User: The target is a PB1 domain-containing protein from apricot, Prunus armeniaca: MCGFRPAGDEAGFSIQMYHNGEIRGNYYVNGSVDWFDYCDKDRMSMTEIDAMVKELGHEGFINYWYNIPGDSFDDGLVKLSEDTDVLDMLVFVPDTRVINIFLEHVLACSQE

The starting antibody Fv is: VH: EVKLVESGGDLVKPGGSLKLSCAASGFTFSDAYMSWVRQTPDKRLEWVATILARSGSTYYPDSVKGRFTISRDNAKNTLYLQIDSLKSEDTAIYFCARVSPTMTFKYWGQGTSVTVSS VL: DIVMTQSPATLSVTPGDRVSLSCRASQTIGDKLHWYQQKSHESPRLLIKFASTLMSGIPSRFSGSGSGSDFTLSINSVEPEDVGVYYCQNARPLSITFGGGTKLEIK

Predicted complex (target, then binder):
Amino acid sequence: MCGFRPAGDEAGFSIQMYHNGEIRGNYYVNGSVDWFDYCDKDRMSMTEIDAMVKELGHEGFINYWYNIPGDSFDDGLVKLSEDTDVLDMLVFVPDTRVINIFLEHVLACSQE
Amino acid sequence: EVKLVESGGDLVKPGGSLKLSCAASGFTFSDAYMSWVRQTPDKRLEWVATILARSGSTYYPDSVKGRFTISRDNAKNTLYLQIDSLKSEDTAIYFCARVSPTMTFKYWGQGTSVTVSS
Amino acid sequence: DIVMTQSPATLSVTPGDRVSLSCRASQTIGDKLHWYQQKSHESPRLLIKFASTLMSGIPSRFSGSGSGSDFTLSINSVEPEDVGVYYCQNARPLSITFGGGTKLEIK
Repeated sequence: MCGFRPAGDEAGFSIQMYHNGEIRGNYYVNGSVDWFDYCDKDRMSMTEIDAMVKELGHEGFINYWYNIPGDSFDDGLVKLSEDTDVLDMLVFVPDTRVINIFLEHVLACSQE
Repeated sequence: EVKLVESGGDLVKPGGSLKLSCAASGFTFSDAYMSWVRQTPDKRLEWVATILARSGSTYYPDSVKGRFTISRDNAKNTLYLQIDSLKSEDTAIYFCARVSPTMTFKYWGQGTSVTVSS
Repeated sequence: DIVMTQSPATLSVTPGDRVSLSCRASQTIGDKLHWYQQKSHESPRLLIKFASTLMSGIPSRFSGSGSGSDFTLSINSVEPEDVGVYYCQNARPLSITFGGGTKLEIK
């Protein structure tokens, strides 16, 4: 379990991870959010994000998306699939201490 | 309506300095990432500066780093570009632009003309 | 820096023609590419974001394709108002670069 340290932890950034829902227009609906504190921008990669997703109990084919809090999905939702996407995302950490990640659970065509 | 109006372009000598301004309206300026993009006489577009909304962090390409300074005054809804040690290759139309976190430039001003001539 | 190379430099066409404008990145950039149109005496106008997503209010004759390092803007039936210069933009944060442009003109 990713640990949360209460008040006074200003050393890094946090991820709010939205999961078990779906992206509909400008909203993530029918899901829940869990957050991960103590993220070190100098050590963040897809491996760390995958580990967070596994900690929440999710497996299978999942697309990841991120945005900066306050941005609409139209202009601010970005797919996160490789380490260069993570580096690009981290450019915005000085402007926000929080980044939103949205899990898109992909159904195989035979699952419908 | 989003509106961006640049001013301060002029004819200047090499080695001189110039400060450009951009008056912004129609959006919450303090939440917006802002950039300067210039268009040289051969019609090439060149990004020259970005300032983030909250942190005020600034970023420049190597070609202008050390000579250009982007700044903002959120109380006046105004973006600035200070250009020092002007060179002939700085001759361009300078656009103020609102930039999204996805690096889209959806809103542009009309530009202000800077000419550097000996 | 990621160099964006556009070709051809100039494209002379007849109204109704289908045209394709090429943009090549010197490094892979995934789908992080935007297209702009600039008409004479105007500021640039965003046409397409993320290689293929058409912006609201842009005519459906415009489309974009490609990923990685090779990208194409297509106009399936050119109209006289499409005259202008088209720019591709590498959209990776804080390493922003533009292509040299393709000028579209009517014969």

Where do they meet?

Model: At a largely helical, acidic patch of the target, where D71, D74, D75, D85, D88 and D95 lie among the nonpolar I68, V78, V91 and F92. Numbering runs sequentially along each chain, without an antibody scheme. Every structure here, and every gain, loss or tie, is a computed estimate rather than a measurement.

User: What does light R92->F do?

Model: Predicted binding is much weaker. In CDR-L3, R92 forms a salt bridge with target D88, which phenylalanine cannot do. The variant has no reliable pose, so the starting design remains the parent.

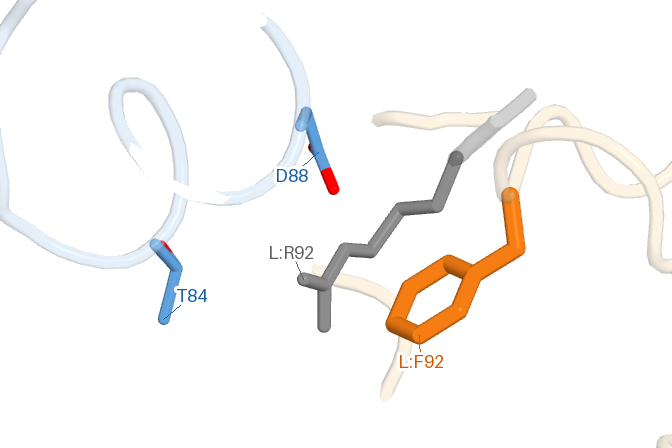
Light R92->F near target T84 and D88, with the old side chain gray, the new one orange and target residues blue. Dashes in these pictures mark polar contacts in a single prediction; some don't hold up in repeat predictions, and the text doesn't count them.

User: What about heavy P101->H together with heavy T102->S?

Model: The pair is predicted to be beneficial and becomes the parent. In CDR-H3, H101 keeps proline's packing against target I68, D71 and F92 and adds hydrogen bonds to D71, which proline has no donor to make. S102 still bonds to the target's D75 backbone but gives up threonine's contact with G76.

Heavy S100 and T104 also gain bonds to that backbone, while light K32 loses its salt bridge to target D88. The added hydrogen bonding may explain the gain, but neither swap can be credited alone.

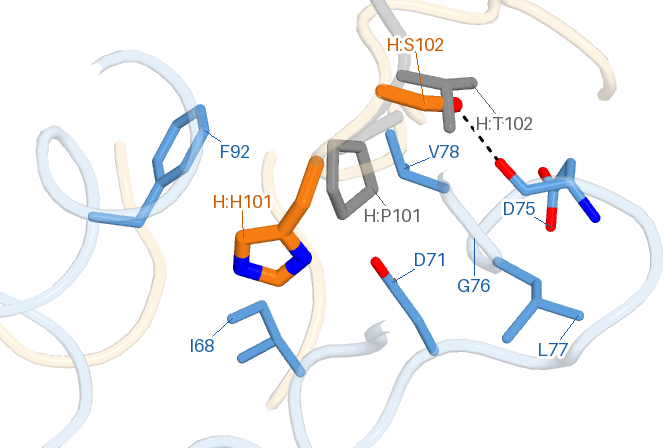
Heavy P101->H and T102->S among target I68, D71, D75, G76 and F92.

User: And heavy L52->Y with heavy S100->H?

Model: Predicted binding is weaker, so the parent stays. In CDR-H2, residue 52 moves from target D95 to I68. In CDR-H3, H100 only grazes target D75, where serine packed and made a backbone hydrogen bond. The pose shifts, and heavy H101 loses its backbone bond with target D71. Either larger side chain could be responsible.

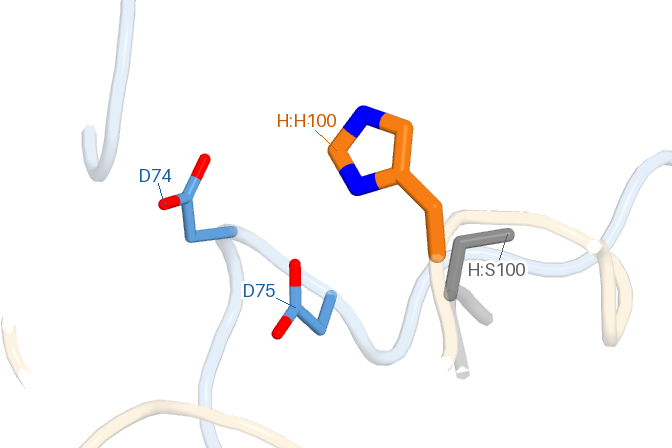
Heavy S100->H near target D74 and D75, with the parent laid onto the new pose.

User: How does heavy R54->K fare?

Model: It is predicted to be neutral and is not carried forward. Both residues rest against target D95 and bond to it through the backbone, an interaction that needs no particular side chain. Light K49 loses a bond to the target's F73 backbone at no evident cost.

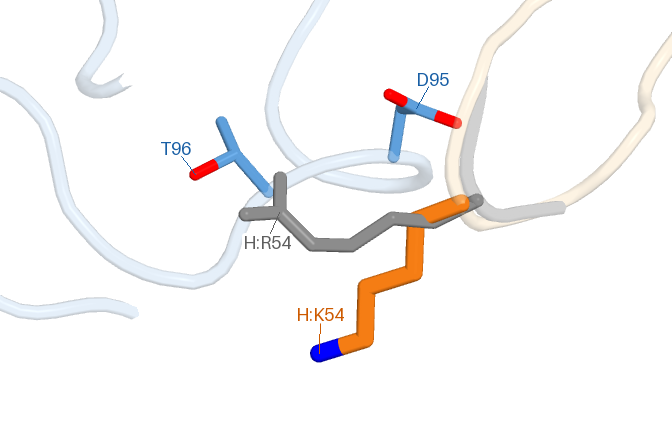
Heavy R54->K beside target D95 and T96.

User: What happens with heavy M103->I?

Model: Predicted binding is stronger, and this variant becomes the parent. The local contact doesn't explain it, since methionine packs against target F92 and isoleucine hardly reaches it.

Elsewhere, heavy S55 gains contact with target P94, heavy Y59 with V91, and light K32 with V78. Heavy R54 and S100 lose some packing, and heavy H101 loses its backbone bond with target D71. The shorter, branched side chain may let the loops settle differently.

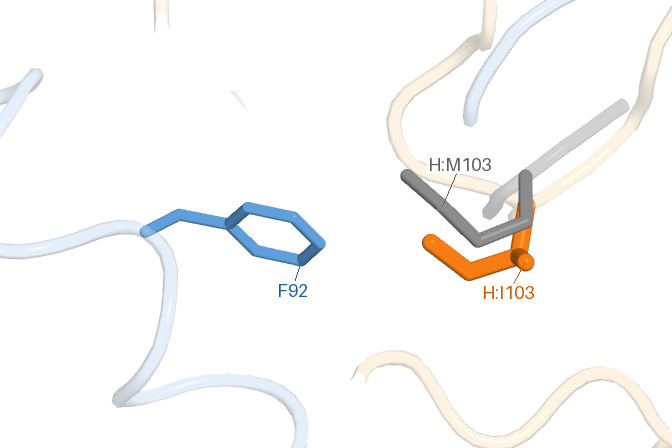
Heavy M103->I next to target F92.

User: What about heavy L52->K?

Model: This swap is predicted to be strongly deleterious. Leucine lies against target D95, so a positive charge might seem suitable, yet no dependable pose emerges. The position is also near target V91 and F92 and may need a compact nonpolar side chain. The parent keeps L52.

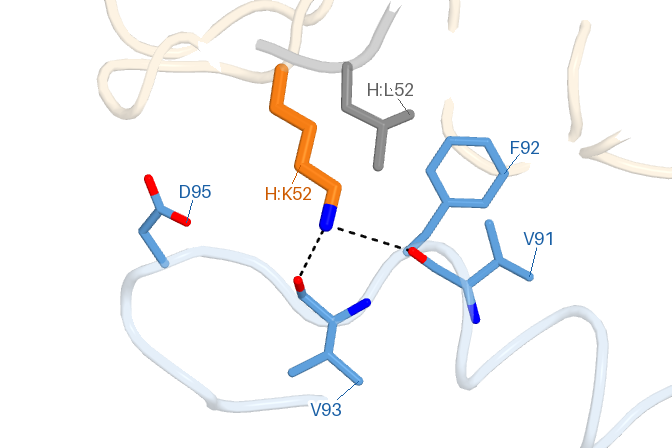
Heavy L52->K near target V91, F92 and D95.

User: And heavy H101->G combined with light K32->Y?

Model: Predicted binding is far weaker, and the parent is unchanged. Glycine removes the ring that contacts target I68, D71 and F92. In CDR-L1, tyrosine replaces a lysine that touches target V78, bonds to the K79 backbone and pairs with D85. The variant cannot be placed with confidence, and the two effects cannot be separated.

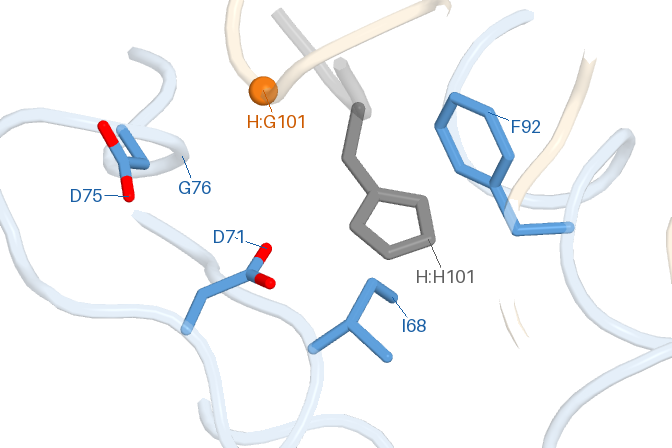
Heavy H101->G near target I68, D71 and F92, with the variant laid onto the parent's pose.

User: What comes of heavy S55->G with light L94->I?

Model: Together they are predicted to be highly deleterious and are dropped. Heavy S55 touches target P94 and hydrogen-bonds to D95, while glycine holds no stable contact. Light I94 only brushes target V91, against which leucine packed.

The pose moves, heavy A53 and R54 lose their backbone bonds with target D95, and heavy Y59 leaves V91. Serine's hydroxyl may anchor CDR-H2, though the light swap could contribute too.

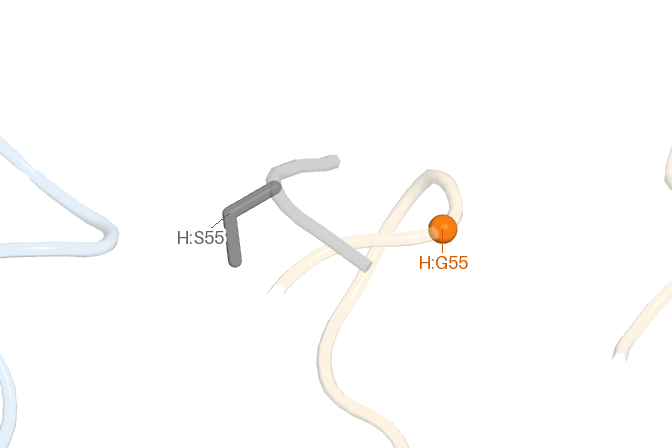
Heavy S55->G, with the parent laid onto the new pose and no target residue close enough to draw.

User: How about light R92->L?

Model: Predicted binding is much weaker, so R92 stays. Arginine both packs against target D88 and pairs with its charge, whereas leucine scarcely meets it. Light K32 also loses target V78. Together with the phenylalanine result, this suggests that nonpolar bulk cannot replace the salt bridge.

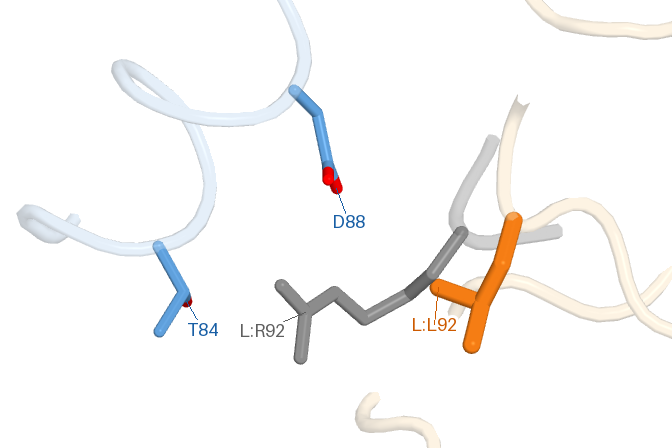
Light R92->L near target T84 and D88.

User: What does heavy Y33->L do?

Model: It is predicted to be beneficial and gives the new parent. In CDR-H1, tyrosine contacts target F92 and D95, while leucine contacts only F92. Heavy L52 now reaches F92 too, and heavy K106 gains a salt bridge with target D75. The smaller side chain plausibly lets both leucines fit against the target's aromatic ring.

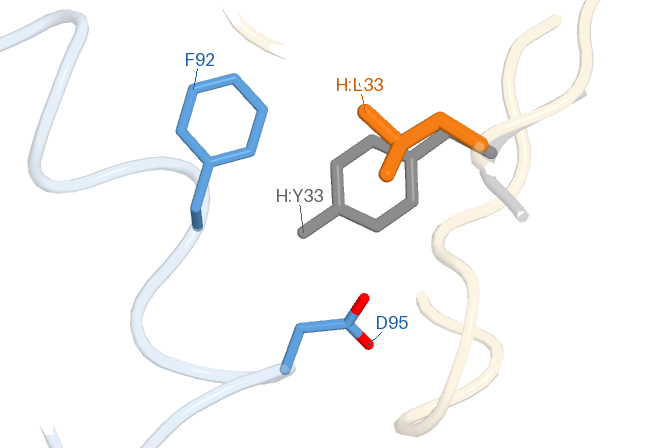
Heavy Y33->L beside target F92 and D95.

User: And heavy L52->E plus heavy I103->E?

Model: Predicted binding is far weaker, with no trustworthy pose, and neither swap is kept. L52 packs against target F92 and D95, and I103 lies at the edge of F92. Glutamates would bring negative charge to a nonpolar spot bordered by aspartate, a likely mismatch, though neither is tested alone.

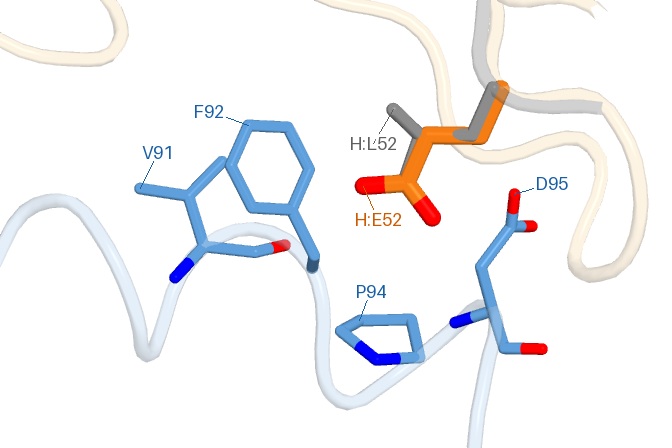
Heavy L52->E near target V91, F92, P94 and D95, with the variant laid onto the parent's pose.

User: What about heavy L33->F?

Model: The swap is predicted to be deleterious, so L33 remains. Phenylalanine touches target F92 and D95, as tyrosine did, and heavy L52 loses F92. Both aromatic residues fare worse than leucine, which points to the ring's bulk more than to tyrosine's hydroxyl.

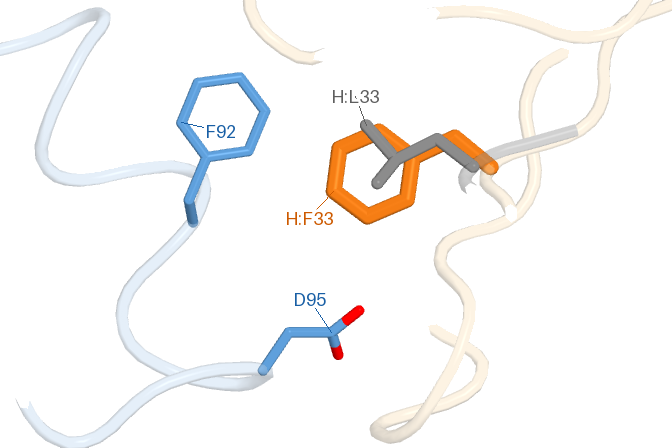
Heavy L33->F beside target F92 and D95.

User: How does light K32->R turn out?

Model: Predicted binding is much weaker, and the parent keeps lysine. Arginine preserves the salt bridge with target D85 and packs against it, but loses the hydrogen bond to the K79 backbone. Charge alone seems insufficient, perhaps because lysine's small tip can serve both partners.

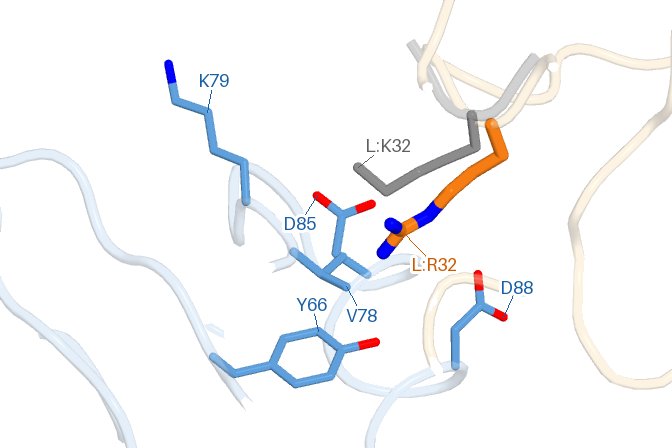
Light K32->R among target V78, K79, D85 and D88.

User: And heavy K106->H?

Model: It is predicted to be strongly deleterious and is set aside. In CDR-H3, lysine forms a salt bridge with target D75. Histidine, shorter and mostly uncharged, makes no lasting contact, and the pose changes. Both reach and charge probably matter.

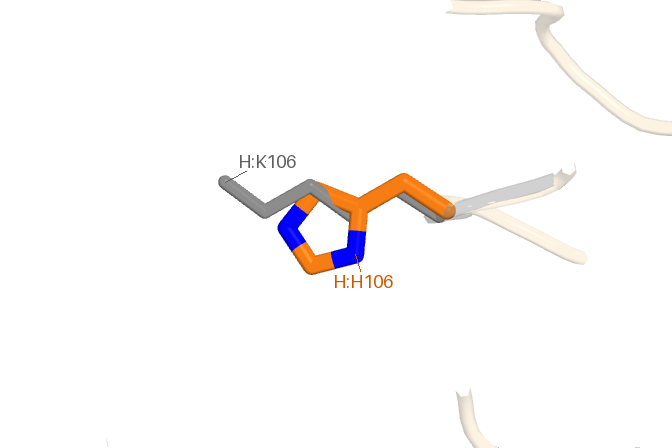
Heavy K106->H, with the parent laid onto the new pose and no target residue near enough to draw.

User: What about heavy S102->D?

Model: Predicted binding is far weaker, so serine stays. S102 hydrogen-bonds to the target's D75 backbone, while the aspartate variant has no convincing pose. Repulsion from target D74 and D75 is a likely cause.

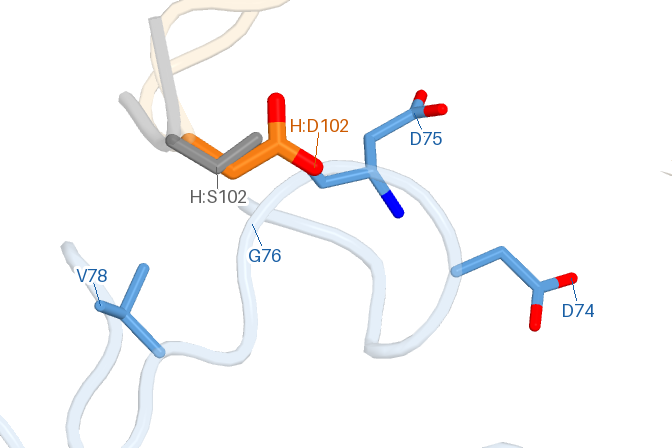
Heavy S102->D near target D74, D75, G76 and V78, with the variant laid onto the parent's pose.

User: Which design is best overall?

Model: The one carrying heavy Y33->L, P101->H, T102->S and M103->I, with the light chain unchanged. Its predicted binding is much stronger than the starting design's, and its interface is modelled with confidence.

Its sequence is: VH: EVKLVESGGDLVKPGGSLKLSCAASGFTFSDALMSWVRQTPDKRLEWVATILARSGSTYYPDSVKGRFTISRDNAKNTLYLQIDSLKSEDTAIYFCARVSHSITFKYWGQGTSVTVSS VL: DIVMTQSPATLSVTPGDRVSLSCRASQTIGDKLHWYQQKSHESPRLLIKFASTLMSGIPSRFSGSGSGSDFTLSINSVEPEDVGVYYCQNARPLSITFGGGTKLEIK

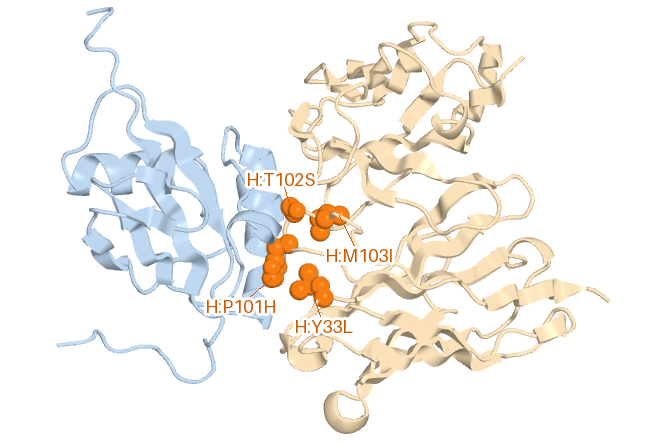
The final complex, with the target pale blue, the binder pale orange and side chains that differ from the start as orange spheres.

User: So what does this target want from a binder?

Model: The predictions favor nonpolar packing on target F92 and V91, surrounded by well-placed positive charges and hydrogen bonds. Heavy L33, L52 and H101 and light P93 cover F92, while heavy Y59 and light P93 and L94 meet V91. At heavy 103, isoleucine is preferred to methionine.

Around them, light R92 pairs with target D88, light K32 with D85, and heavy K106 with D75. Hydrogen bonds join heavy H101 to target D71, heavy S102 to the D75 backbone, and heavy S55 and the neighboring backbone to D95. Heavy 54 accepts arginine or lysine.

The predictions disfavor aromatic rings at heavy 33, charge at heavy 52, aspartate at heavy 102, nonpolar residues at light 92 and histidine at heavy 106. At light 32, even arginine is a poor substitute for lysine.